Substitutions in a minibinder designed against an HPt domain-containing protein

Target, an HPt domain-containing protein from Verrucomicrobiota (possibly one domain of it): MHDGDQPQGDFDGSGNASWGEADWAGYLLRNDHEVGRFLSYYNEVKPLPDRLDISARRMGWENADWGPGDPPDDPADDDNDGPDLPYCIHQHPVYIVSRALGIQLTVCFRKLCQDSGLAINALTAADLMHSFWDVEHQMIMAINATDTGDMSLALVHMKRGLSAINYSIGLLAQIPDEARLSSAEASGELEATLFDLREICLRVMADCRWDGSKN

Starting binder, 90 residues: MSEKIKEDFNKVLDEFEKELDDEISKILIKLARELIGLPMDPIDLFMDLVEMVALLKRGEVKEEHVEYFKKIIEERKKFGKYKGRRSFFR

In silico complex, binder last:
């Protein structure tokens, strides 16, 4: 549990970024902070159709580019060819949102289980938690694929993420009405969060198809 | 209710024990059964067991999963309530 403290000046002007364990730990803590920031903004906005776009604008992502990692428009091409790809993915808006909404799903599901008096079937609950993890995993794998330029692989991963989202929605619909009504707010937040993840998947898939058709 | 929930999880673990042959999954199953026997807050116990079952369903239990739950069990045995732990998946 670290507060997301962020050291500045990780490239001392030499152009050779050689990161040790401490540098990576600080980088990952900064990314954890960004995930928390997005989730905070997301929870401040009503669950209306523009919730994602409002939250993204509050993060400073005014281009609202939900597609694969755009090449930087700034001259970021130093002589250091190919900066470390893993830290690029951690800064990607889809990576941050996938993690943030994954946390949201877990938090809301815990509340549903608690408010329902643990009435939710154990295997259904495990299937939901596995499915939530699978959504996050597939979306991150898709962004990894876009970083390597493989838009076809990114599409495969996003389709798998979409299937996991739809499966999660179906599992939630199987929860007895008494349990869902015992925690109507958490149930509604679970559904809204899954719909927003689905929207992200669809936007990224559209971008992958358009970019792939350029070739 | 609590006893029924624990009984249901033990049945689920019995099925995984029959199904999974790898040693690390068997260790996780043993940890889950040990956790069931500890005095814990019911929602914390439920969520921990759900996560362990989800890991077993994935078929990819790793050493880091085992070490994580070992630490939870050790902290519970000391009767210190571990602080608002988020899920392993976070």
């Amino acid at each position: 549990m670290h507060d997301g403290d962020q050291p500045q000046g990780d490239f001392d002007g030499s152009g050779n970024a050689s990161w040790g364990e401490a540098d990576w730990a600080g980088y990952l803590l900064r990314n954890d902070h960004e995930v928390g920031r997005f989730l905070s903004y997301y929870n401040e906005v009503k669950p209306l159709p523009d919730r994602l776009d409002i939250s993204a604008r509050r993060m400073g992502w005014e281009n609202a580019d939900w597609g694969p990692g755009d090449p930087p428009d700034d001259p970021a091409d130093d002589d250091n060819d190919g900066p470390d790809l893993p830290y690029c993915i951690h800064q990607h808006p889809v990576y941050i949102v996938s993690r943030a909404l994954g946390i949201q799903l877990t938090v809301c599901f815990r509340k549903l289980c608690q408010d329902s008096g643990l009435a939710i079937n154990a295997l259904t609950a495990a299937d939901l938690m596995h499915s939530f993890w699978d959504v996050e995993h597939q979306m991150i794998m898709a962004i990894n694929a876009t970083d390597t330029g493989d838009m076809s692989l990114a599409l495969v991963h996003m389709k798998r993420g979409l299937s996991a989202i739809n499966y999660s929605i179906g599992l939630l619909a199987q929860i007895p009405d008494e349990a869902r009504l015992s925690s109507a707010e958490a149930s509604g937040e679970l559904e809204a969060t899954l719909f927003d993840l689905r929207e992200i998947c669809l936007r990224v898939m559209a971008d992958c198809r358009w970019d792939g058709s350029k070739n | 209710m609590s006893e029924k929930i624990k009984e249901d999880f033990n049945k689920v673990l019995d099925e995984f024990e029959k199904e999974l042959d790898d040693e690390i999954s068997k260790i996780l199953i043993k940890l889950a059964r040990e956790l069931i026997g500890l005095p814990m807050d019911p929602i914390d116990l439920f969520m921990d067991l759900v996560e362990m079952v989800a890991l077993l369903k994935r078929g990819e239990v790793k050493e880091e999963h085992v070490e994580y739950f070992k630490k939870i069990i050790e902290e519970r045995k000391k009767f210190g309530k571990y602080k608002g732990r988020r899920s392993f998946f976070r």

The site comprised two helical stretches of the target, Phe109 to Gln114 and Ala122 to Trp133, and the loop between them. Helix 3 of the binder lay along it, from target Arg110 at one end, across the small side chains of Ala125 and Ala126, to Asp127, His130 and Trp133 at the other. Binder helix 1 met target Leu118, Ala122 and Leu123. All structures and changes in binding described here were computed from modelled interfaces, and none was measured. Each mutant was made from, and compared with, the best design up to that point, called the template.

The first mutant, A54L, replaced a helix 3 alanine that rested against target His130. It was expected to be a much weaker binder. Leucine still touched His130, while binder Met47 moved from target Cys113 to Met129. The larger side chain probably did not fit between the helices without disturbing the packing further along.

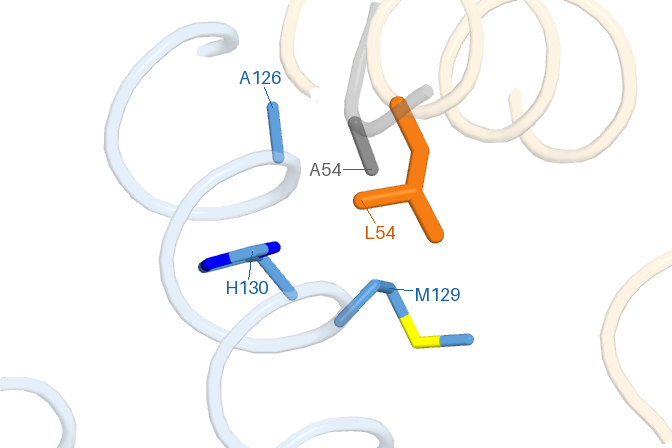
A54L near target Ala126, Met129 and His130, with the old side chain in gray, the new one in orange and target residues in blue. These views use one predicted model apiece and draw its polar contacts as dashes; the description keeps to bonds found in a majority of the models.

D44E lengthened the helix 3 side chain that formed a salt bridge with target Arg110. Predicted affinity decreased. The bridge survived, but binder Ile43 traded target Arg110 and Cys113 for Leu118, and binder Arg58 lost target His130. Accommodating the extra methylene may have displaced the helix, even with the charge conserved.

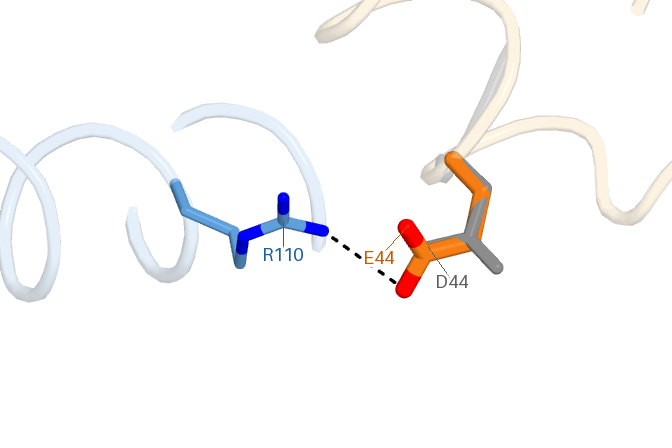
D44E beside target Arg110.

In the middle of helix 3, Val50 packed against target Ala125 and Met129. The predicted effect of V50S was strongly negative. Serine reached only Ala125, and binder Ile43 and Met47 both left target Cys113 for other partners. A small polar residue probably left this hydrophobic spot underfilled.

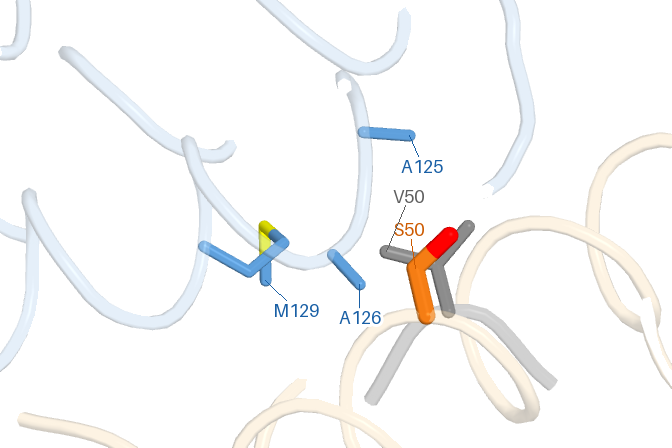
V50S with target Ala125, Ala126 and Met129.

M47E put a carboxylate in place of the helix 3 methionine that lay against target Arg110 and Cys113. This mutant ranked far lower. It could not be placed on the target with confidence, so its contacts were unknown. Despite the nearby arginine, the position probably needed nonpolar packing, and burying a charge there would be costly.

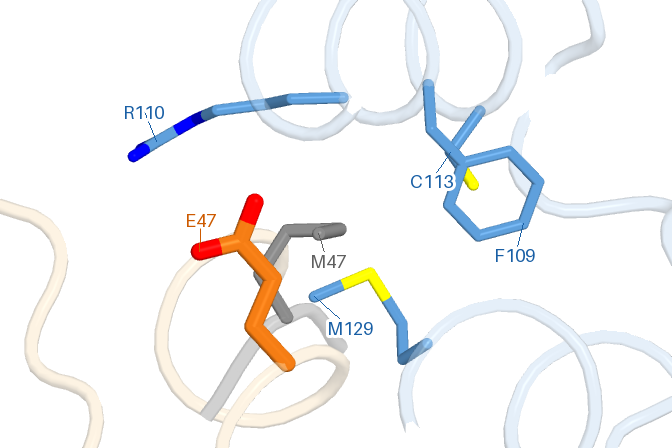
M47E among target Phe109, Arg110, Cys113 and Met129.

Lys57, late in helix 3, packed against target Asp127 and formed a salt bridge with it. K57Y left predicted affinity essentially unchanged, and the template was kept. Tyrosine retained the packing without the bridge. Binder Arg58 lost target Trp133, but it and binder Glu60 gained hydrogen bonds to target His130. Either these compensated or the bridge had contributed little.

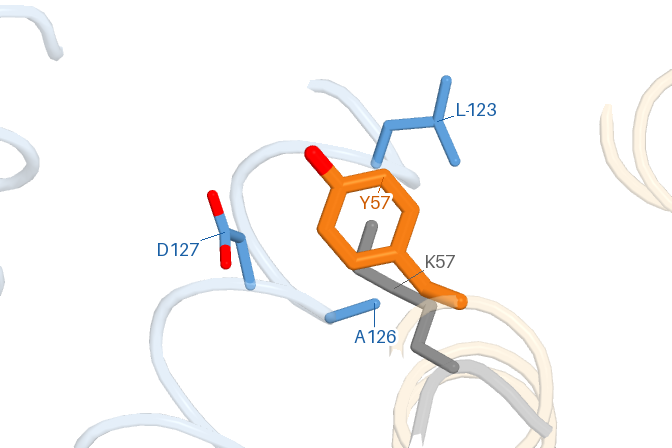
K57Y with target Leu123, Ala126 and Asp127.

F9Y added a hydroxyl to the helix 1 phenylalanine that covered target Ala122. It was expected to hurt considerably. The ring stayed on Ala122, which binder Phe46 now also touched, but binder Arg58 and Phe89 lost target His130 and Trp133, respectively. A polar group may have been poorly tolerated here, although the local contacts did not explain so large an effect.

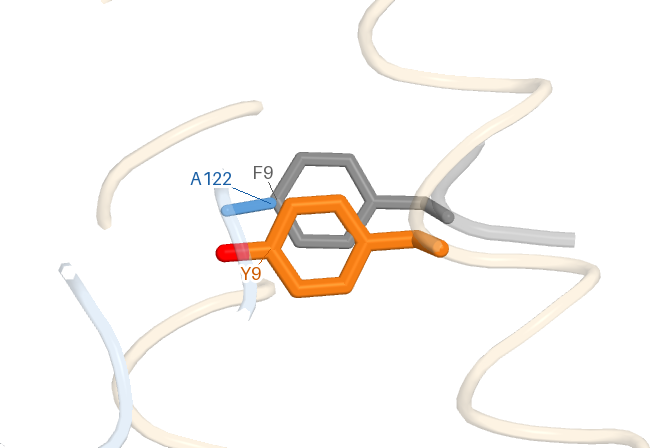
F9Y next to target Ala122.

F46Y made the same chemical change in helix 3, where Phe46 contacted target Cys113, Leu118 and Ala125. The mutant was expected to be a stronger binder and became the template. Tyrosine kept Cys113 and Leu118, gave up Ala125 and formed a hydrogen bond to the backbone of target Ile120. The loop apparently offered the hydroxyl a partner while leaving most of the ring's packing intact.

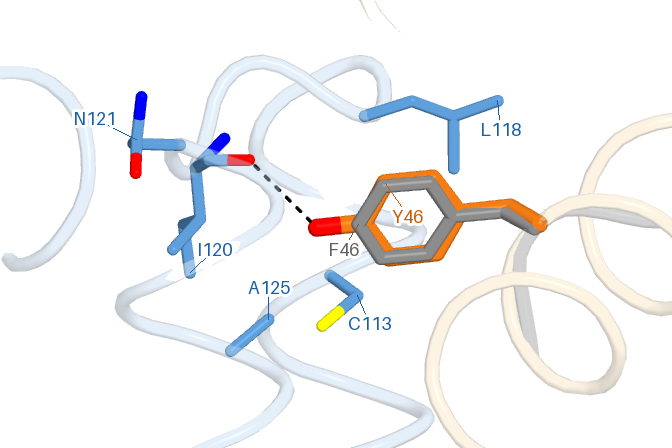
F46Y with target Cys113, Leu118, Ile120, Asn121 and Ala125.

In the template carrying Tyr46, binder Ala54 sat against target Ala126 and Trp133. With A54S, predicted affinity fell sharply. Serine touched His130 instead, and binder Met1 and Glu51 lost target Leu118 and Trp133, respectively. Since serine is only slightly larger than alanine, the result suggested that this tight spot was sensitive to polarity as well as size.

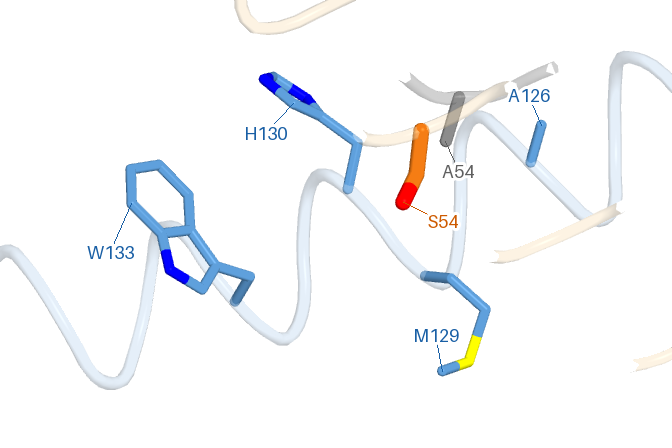
A54S with target Ala126, Met129, His130 and Trp133.

A54L was then tried in this template, replacing the same methyl group against target Ala126 and Trp133. It ranked far lower. Leucine contacted Ala126 and His130, and neither it nor binder Glu51 reached Trp133. Its failure to improve either template was consistent with a need for close approach of the two helices.

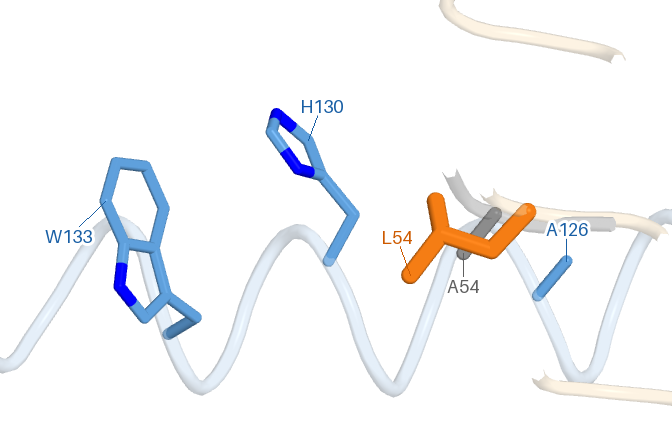
A54L with target Ala126, His130 and Trp133.

V50M placed a longer, still nonpolar side chain where valine met target Ala125 and Met129. The mutant was expected to be a far weaker binder. Methionine touched target Phe109, Ala125 and Ala126, the binder shifted on the target, and binder Ile43 moved from target Cys113 to Leu118. Together with the serine result, this suggested a space closely matched to valine, which methionine could occupy only by moving the binder.

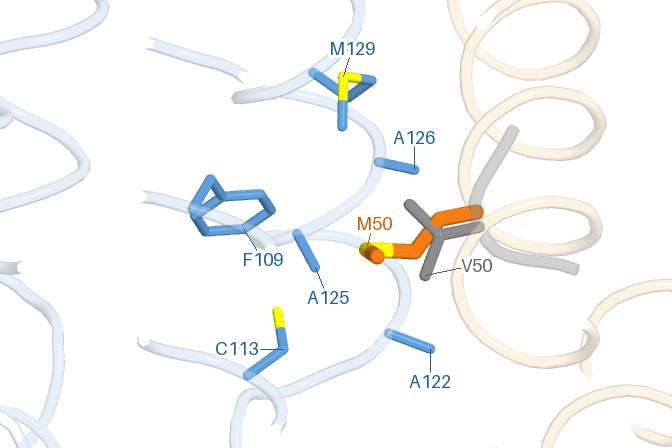
V50M among target Phe109, Cys113, Ala122, Ala125, Ala126 and Met129.

F9Q exchanged the helix 1 ring on target Ala122 for a flexible amide. The predicted effect was large and negative, and the model found no reliable binding arrangement. Both tyrosine and glutamine added polarity at this position, so a wholly nonpolar side chain was probably needed, whether to cover Ala122 or to support the binder's own fold.

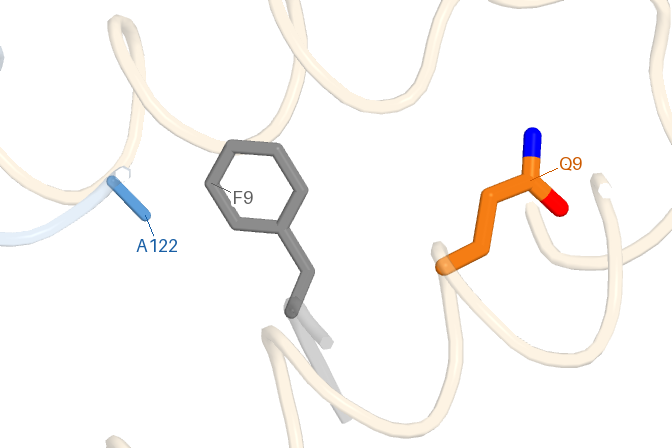
F9Q near target Ala122, with the mutant laid onto the template's pose.

Arg58, near the end of helix 3, packed against target His130 and hydrogen-bonded to it. R58H was expected to help, and it was carried forward with F46Y in the new template. Histidine kept the packing on His130 and formed a hydrogen bond to target Asp127 instead. The compact ring may have engaged both residues with less loss of flexibility than the long arginine.

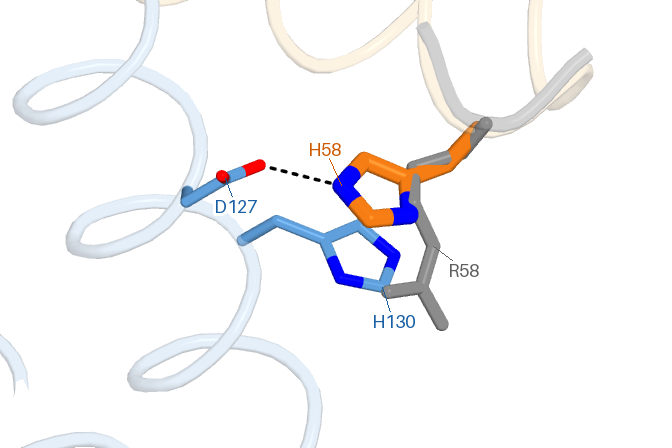
R58H with target Asp127 and His130.

H58I replaced that histidine, with its contacts to target Asp127 and His130, by an aliphatic residue. Predicted affinity decreased. Isoleucine packed on His130 but could not bond to Asp127. Binder Glu60 also lost its hydrogen bond and packing with target His130, and binder Leu55 left target Trp133. A new contact between binder Arg90 and target Ile103 evidently did not compensate, suggesting that this end of the site favored a compact polar partner.

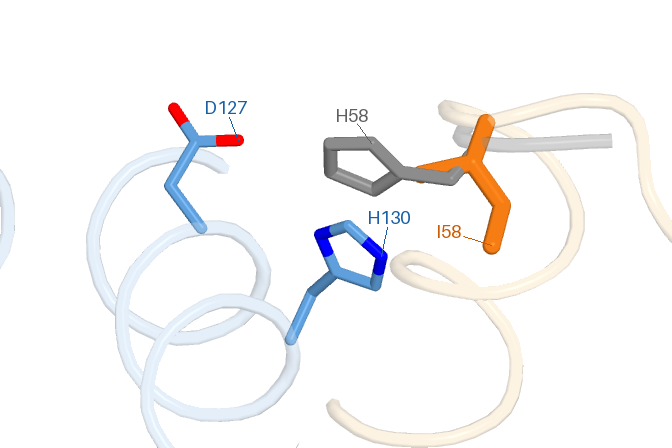
H58I with target Asp127 and His130.

F89N lay in the binder's C-terminal tail, where Phe89 had touched target Trp133 in the starting design but had no persistent contact in the current template. The mutant ranked about level and was not adopted. Asparagine made no lasting contact either, so the position probably contributed little by this stage.

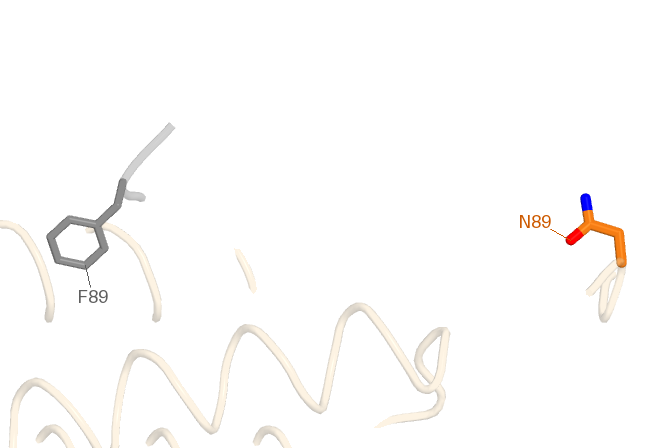
F89N, with the template laid onto the mutant's pose and no target residue close enough to be drawn.

I43V shortened the residue near the start of helix 3 that packed against target Arg110, Cys113 and Gln114. The predicted effect was neutral, and isoleucine was retained. Valine lost Cys113 but kept the other two, while binder Asp41 gained a salt bridge to target Arg110. That bridge may have offset a modest loss of packing.

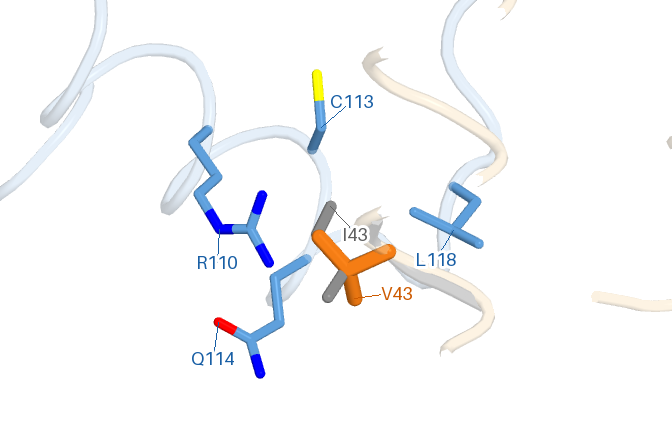
I43V with target Arg110, Cys113, Gln114 and Leu118.

Y46L removed the ring that packed against target Cys113 and Leu118, along with the hydroxyl bonded to the target Ile120 backbone. It was expected to hurt. Leucine touched only Cys113, and binder Met47 moved from target Cys113 to Phe109. Tyrosine's advantage over both phenylalanine and leucine pointed to the backbone hydrogen bond, with the ring probably supplying the reach to the loop.

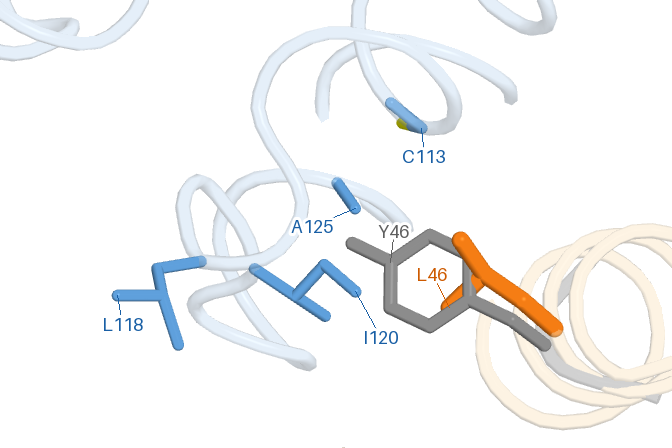
Y46L with target Cys113, Leu118, Ile120 and Ala125.

Near the start of helix 1, Ile5 rested on target Leu118. I5E was expected to bind about as well as the template, which stayed in place. Glutamate only grazed target Gly117 and Leu118, and binder Met1 lost Leu118 too. These contacts were probably peripheral, in a place where a charged side chain could remain in solvent.

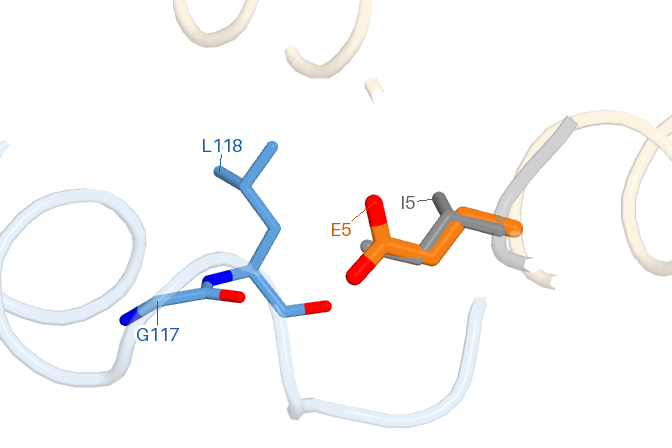
I5E near target Gly117 and Leu118.

V53L enlarged the helix 3 residue that packed against target Ala126. Predicted affinity was little changed, and the substitution was not kept. Leucine contacted target Ala122 instead, and binder Phe16 gained a contact with target Leu123. Unlike positions 50 and 54, this position seemed to leave room for a larger side chain to find another partner.

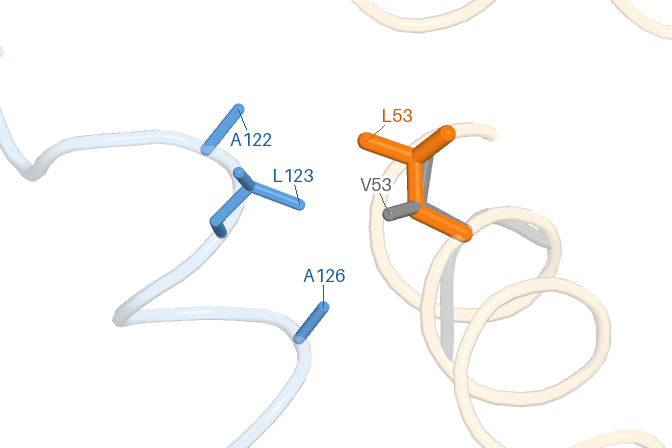
V53L with target Ala122, Leu123 and Ala126.

The best design overall was F46Y/R58H. It had a confidently modelled interface and was expected to be a much stronger binder than the starting design.

Final binder: MSEKIKEDFNKVLDEFEKELDDEISKILIKLARELIGLPMDPIDLYMDLVEMVALLKHGEVKEEHVEYFKKIIEERKKFGKYKGRRSFFR

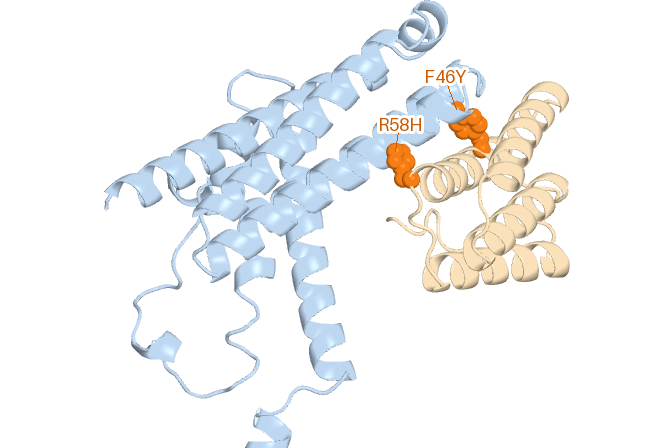
The final complex, with the target in pale blue, the binder in pale orange and the F46Y/R58H side chains as orange spheres.

For this target, the predictions favored a closely fitted nonpolar core on binder helices 1 and 3. This consisted of Phe9 over target Ala122, Met47 against target Arg110 and Cys113, Val50 against target Ala125 and Met129, and Ala54 against target Ala126 and Trp133. Around that core they favored precisely placed polar groups: Tyr46 bonded to the target Ile120 backbone, His58 engaging target Asp127 and His130, and aspartate rather than glutamate at position 44, opposite target Arg110. Binder positions 5, 43, 53, 57 and 89 each tolerated the one alternative tried. The changes to avoid, according to the predictions, were added polarity or charge at positions 9, 47, 50 and 54, extra bulk at 50 and 54, and aliphatic replacements for the hydrogen-bonding rings at 46 and 58.